Researcher: The target is an ArsR-type helix-turn-helix domain protein from bacteria of the candidate phyla. Its site is mostly helical, formed largely by the two ends of the chain.

The target sequence is MDIKNVKTLERVFKGVGNHNRIRILLLISEKPAITLDEIVKVMKANYYTIAEHVNRLKSAGLIIKKYQGRFVGHSLSPYGEKMVKILKGFIG

The starting 69-residue minibinder is MSDIIEAIIEALRSVQPSSNYEEAEREFRELLRERLAEFFSDPRRRRRLFDGFIDLFREAAREAAAAAQ

Predicted structure:
């Protein structure tokens, strides 16, 4: 196993080491191109807290930004898609 | 949730460093099967999770190969 592959997977798994980040990732899977403001409304939480969670998901490689002019939406990366399938397997 | 994720990370770390991807994947599959059996008794759930983790492992391998270009 290449050491780079292990570090990549560790980063990706740590990105979902928080229950709010899991909820946000699942929300993005249900509503592609969802904006940060929409995530904040659904999560009913502080804007800066949600922005930090979204940023951590992006840094972990789980989500990507989708630009539509001035509007920024969020969608799953290939890692994000596979992680959502895993997370749904845990739930049931 | 975090318990099974940590167990999977430990399994990844215990796979020996190797230039042979196929051997590394085979080792990970064996360890993953063992770890999933520790956390889940339902064989259908184990199979779905097993396939999901293998997909993720392969995605990381594809990314590593692309980054080496």

Modeller: Every structure and binding outcome here is computed, not measured. Each variant is compared with the template, the best design so far.

Researcher: What do the binder changes Q16→M and F53→E do?

Modeller: They are predicted to impair binding. Q16 made a backbone hydrogen bond with target M1, and F53 lay against target F13, I86 and F90. The variant has no reliable pose, but a charge in that oily patch is a plausible cause.

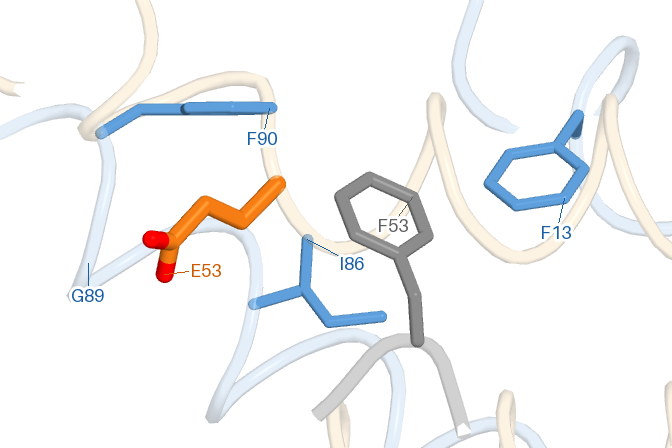
F53→E overlaid on the earlier pose near target F13, I86 and F90, with the old side chain gray, the new one orange and target residues blue. These views use one predicted model apiece and draw its polar contacts as dashes; the text follows the consensus of the predictions, so the two can differ.

Researcher: And Q16→R with A60→V?

Modeller: This pair is predicted to improve binding greatly, and becomes the template. R16 has no lasting target contact. Where A60 touched only target L9, V60 also reaches N5, T8 and Y79. The larger side chain probably fills spare room, though neither change is tested alone.

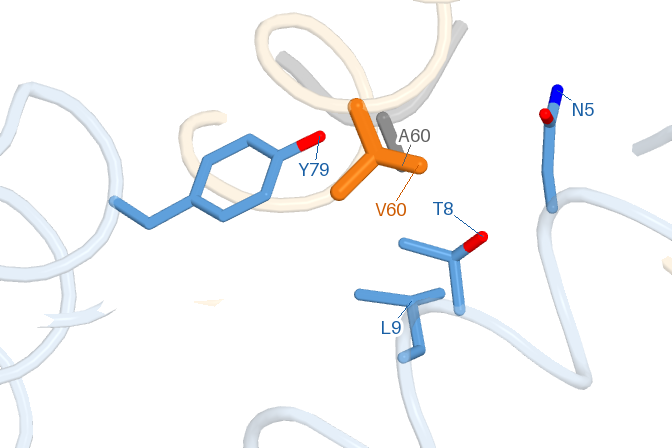
A60→V beside target N5, T8, L9 and Y79.

Researcher: What about R13→I and F40→L?

Modeller: They are predicted to impair binding severely, leaving no dependable pose. R13 formed a salt bridge with target E10, despite sitting near K14, and F40 touched target F90. Losing either the charge or the ring could matter.

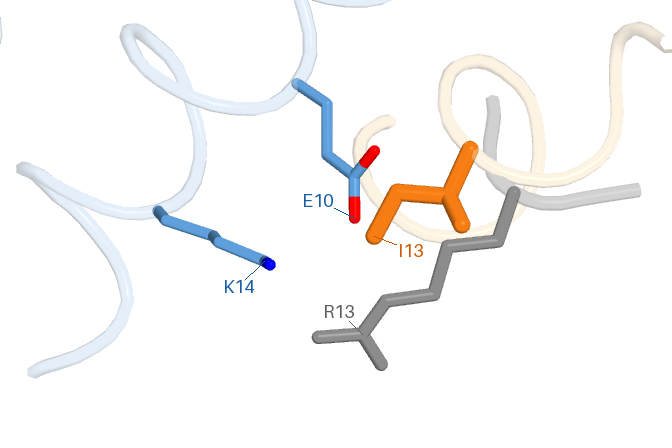
R13→I overlaid on the earlier pose near target E10 and K14.

Researcher: I8→T with R45→E?

Modeller: Again the changes are predicted to impair binding greatly, and the pose is uncertain. I8 rested on target F13, while R45 hydrogen-bonded to the backbone of target G89, F90 and I91. Threonine offers less hydrophobic surface, and glutamate cannot donate to backbone carbonyls.

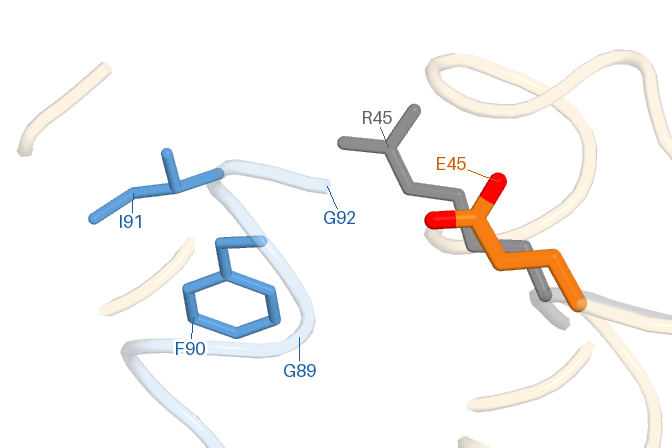
R45→E overlaid on the earlier pose near target G89 to G92.

Researcher: How do L12→W and L49→T fare?

Modeller: They are predicted to impair binding by a wide margin. Position 12 trades target F13 for M1 while keeping L9, and binder I8 also loses F13. L49 covered target I86, G89 and F90, but threonine reaches only F90. One replacement may be too bulky, the other too small.

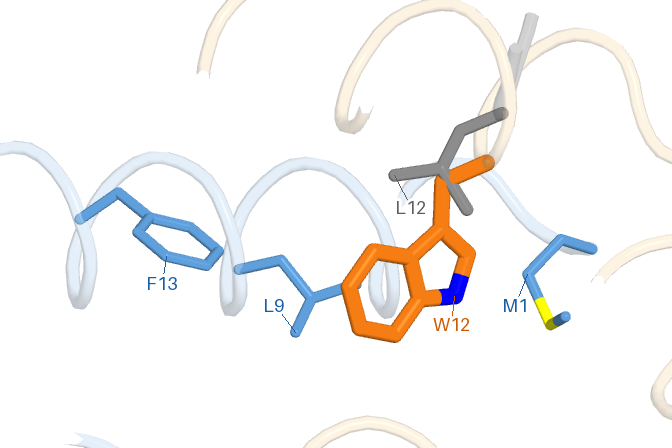
L12→W near target M1, L9 and F13, with the old binder overlaid on the new pose.

Researcher: Y21→N and R45→Y?

Modeller: Together they are predicted to impair binding heavily. N21 keeps the tyrosine's contacts with target M1 and D2, adding a hydrogen bond to D2's backbone. Y45 still bonds to target G89 and F90, though not I91. These small differences hardly explain the result, although arginine's charge may matter.

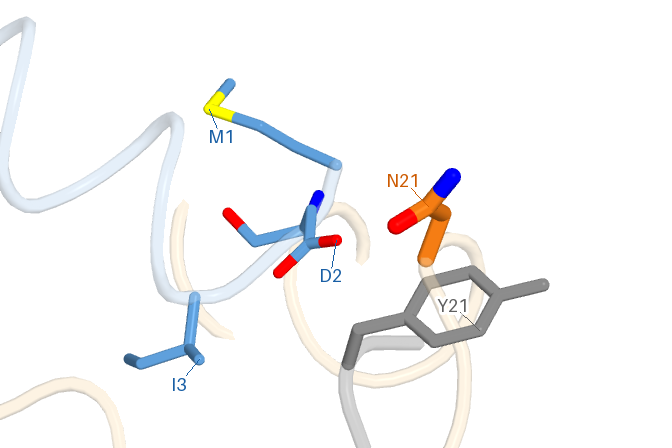
Y21→N beside target M1, D2 and I3.

Researcher: What happens with G52→Q and F53→I?

Modeller: This variant is predicted to improve binding and is carried forward as the template. G52 only grazed target I86, whereas Q52 lies against target K85. I53 keeps target F13 and I86 but gives up F90, which binder I8 now contacts. Binder F28 also gains target L9. The core may fit better, and replacing glycine may steady the third helix.

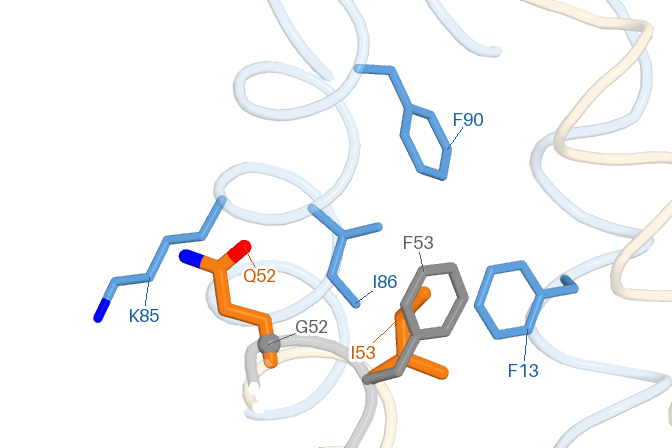
F53→I and G52→Q with target F13, K85, I86 and F90.

Researcher: S2→E with E38→R?

Modeller: These are predicted to impair binding. Neither original residue held a steady target contact. E2 now meets target N18 and hydrogen-bonds to H19, while R38 stays off the interface. The added contacts do not explain the decline.

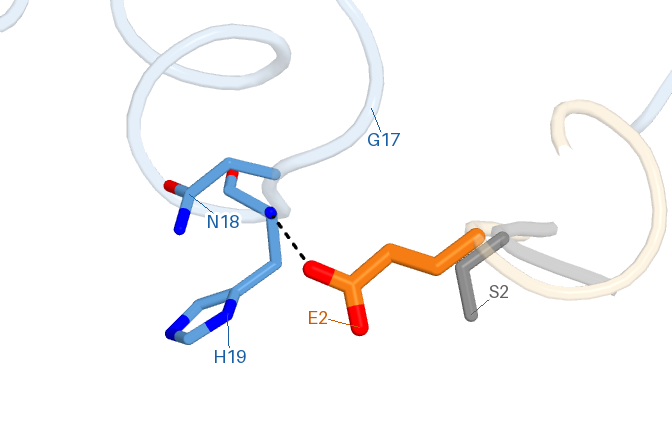
S2→E beside target G17, N18 and H19.

Researcher: And L12→V with L56→F?

Modeller: The pair is predicted to impair binding sharply. V12 retains target V6, L9 and E10. F56 adds target V12 to the leucine's partners, L9, F13, Y79, K82 and I86. However, binder F28, I53 and D55 lose target L9, F13 and K82 respectively, suggesting that the ring crowds its neighbours.

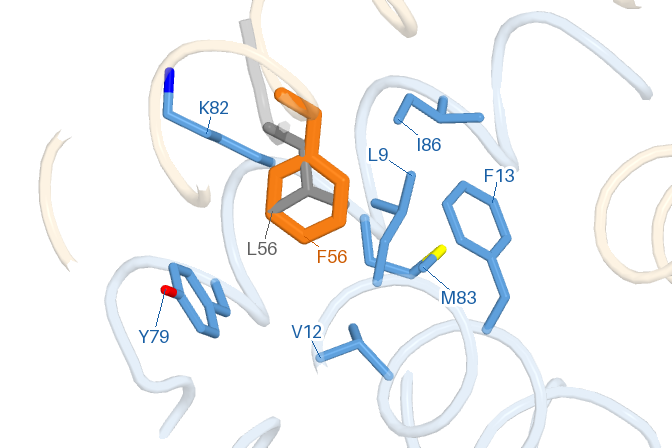
L56→F among target L9, V12, F13, Y79, K82 and I86.

Researcher: What about S2→E with E59→Q?

Modeller: Predicted binding is essentially unchanged, so the template stays. E2 again reaches target N18 and H19, and Q59 touches target Y79 and K82 as glutamate did. That makes E38→R the likelier culprit earlier, unless the changes here offset each other.

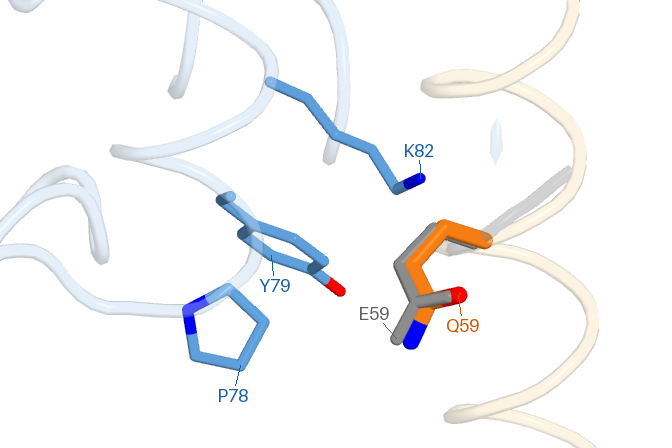
E59→Q beside target P78, Y79 and K82.

Researcher: I9→N and L49→N?

Modeller: They are predicted to impair binding substantially. I9 lay against target F13 and K14, but N9 touches only E10. N49 keeps target G89 and F90 and gains a hydrogen bond to G89's backbone, which probably cannot repay the lost hydrophobic surface.

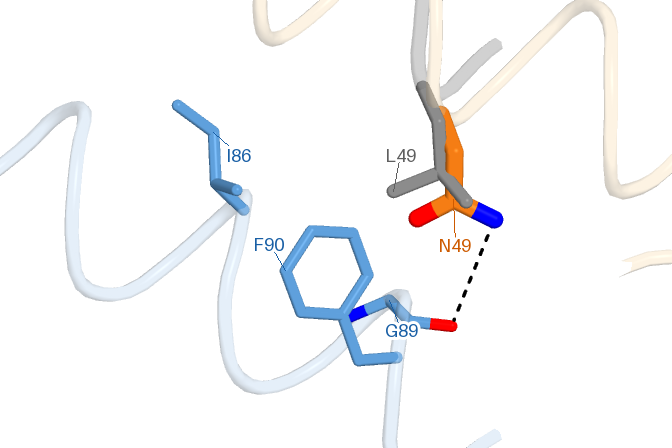
L49→N beside target I86, G89 and F90.

Researcher: I9→K with V60→N?

Modeller: This combination is predicted to impair binding drastically, with no trustworthy pose. Lysine would bring positive charge near target K14, where I9 sat, and asparagine replaces the valine nestled against target N5, T8 and Y79. Either could be unfavorable.

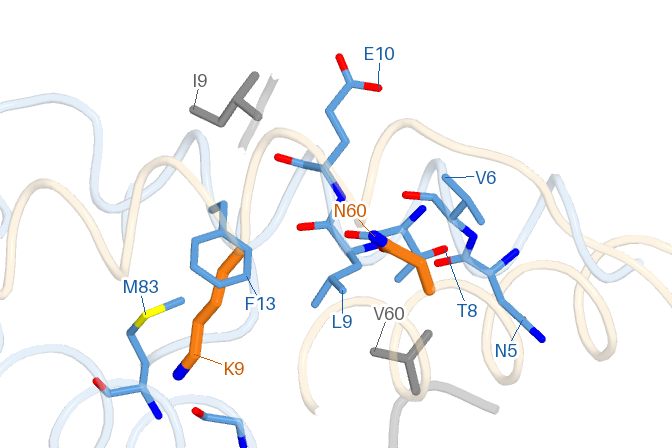
V60→N and I9→K overlaid on the earlier pose near target N5, T8, E10, F13 and Y79.

Researcher: What do I5→V and L56→A do?

Modeller: Both side chains shrink, which is predicted to impair binding greatly. No clear pose emerges. I5 contacted target V16, I22 and F90, and L56 bridged the target's two terminal helices, so trimming them probably leaves gaps.

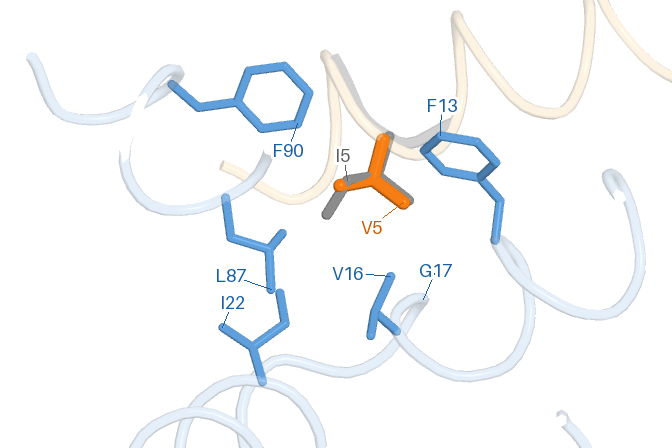
I5→V overlaid on the earlier pose near target F13, V16, I22 and F90.

Researcher: F28→E and E63→Q?

Modeller: These too are predicted to impair binding severely, without a settled pose. F28 touched target L9, and E63 hydrogen-bonded to target Y79. Glutamine can still make such a bond, so I suspect the charge replacing the hydrophobic ring.

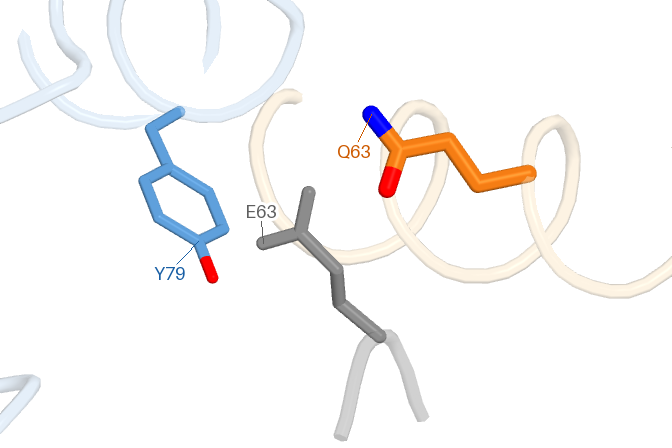
E63→Q overlaid on the earlier pose near target Y79.

Researcher: How about L12→E with L49→Y?

Modeller: The variant is predicted to impair binding by a large amount. E12 gains hydrogen bonds to the backbone of target L9 and E10 but loses V6. Y49 keeps target G89 and F90, adding a bond to G89's backbone, while binder I5 loses F90. A carboxylate beside target L9 and E10 is probably costly.

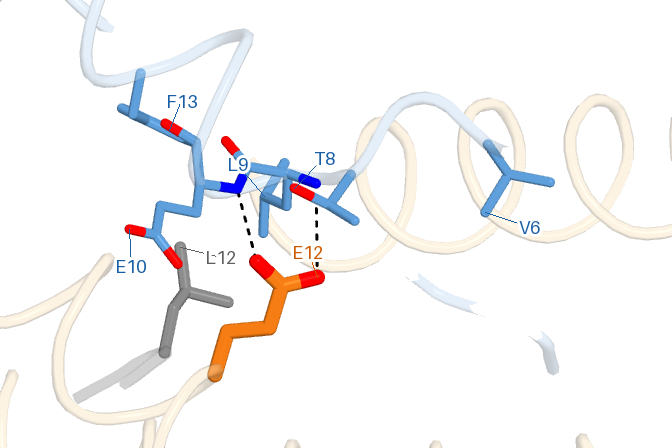
L12→E beside target V6, L9, E10 and F13.

Researcher: And E22→I with L49→F?

Modeller: They are predicted to impair binding. E22 had no steady contact, and isoleucine there only brushes target D2. F49 keeps target F90 and swaps G89 for I86, while binder I5 and I8 both lose F90. The ring may displace them.

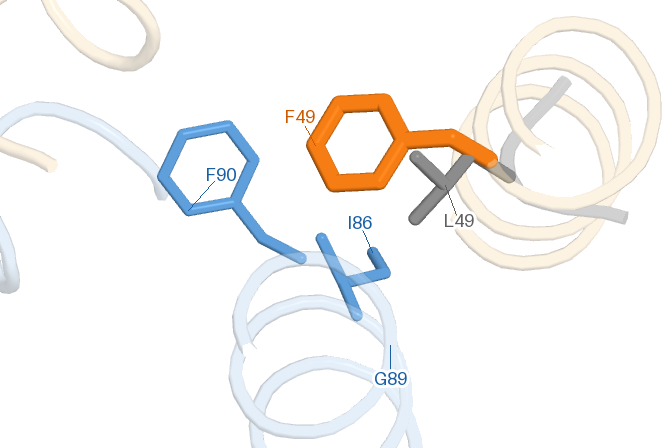
L49→F beside target I86, G89 and F90.

Researcher: Which design is best overall?

Modeller: The one carrying Q16→R, A60→V, G52→Q and F53→I. It is predicted to improve binding greatly over the start, with a confidently modelled interface.

Its sequence is MSDIIEAIIEALRSVRPSSNYEEAEREFRELLRERLAEFFSDPRRRRRLFDQIIDLFREVAREAAAAAQ

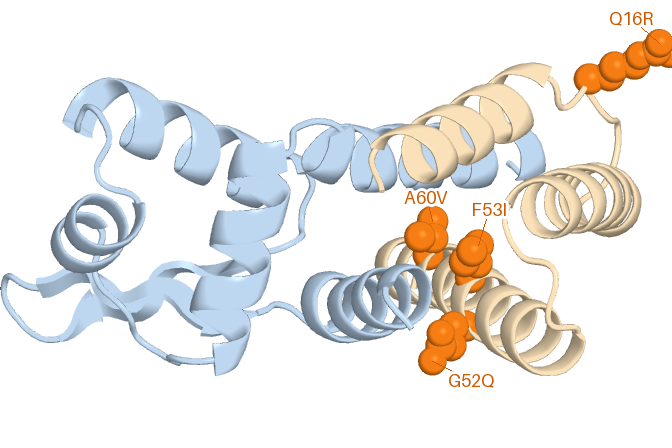
The final complex, with the target pale blue, the binder pale orange and side chains that differ from the start as orange spheres.

Researcher: What does this target want from a binder?

Modeller: The predictions favor closely fitted hydrophobic side chains, although paired changes leave individual contributions uncertain. Binder I5, I8, I9, L49 and I53 cover the patch around target F13, I86 and F90. L12 and F28 meet target L9, L56 spans both terminal helices, and V60 sits by target T8 and Y79.

Around that core, they favor binder R13 opposite target E10, R45 at the target's C-terminal backbone, Q52 against K85 and a hydrogen-bond partner for Y79 at position 63. Positions 2 and 59 appear more tolerant. They disfavor polar or charged residues in the core, trimmed side chains at positions 5 and 56, and aromatic rings at 12, 49 or 56, even where these bring new contacts.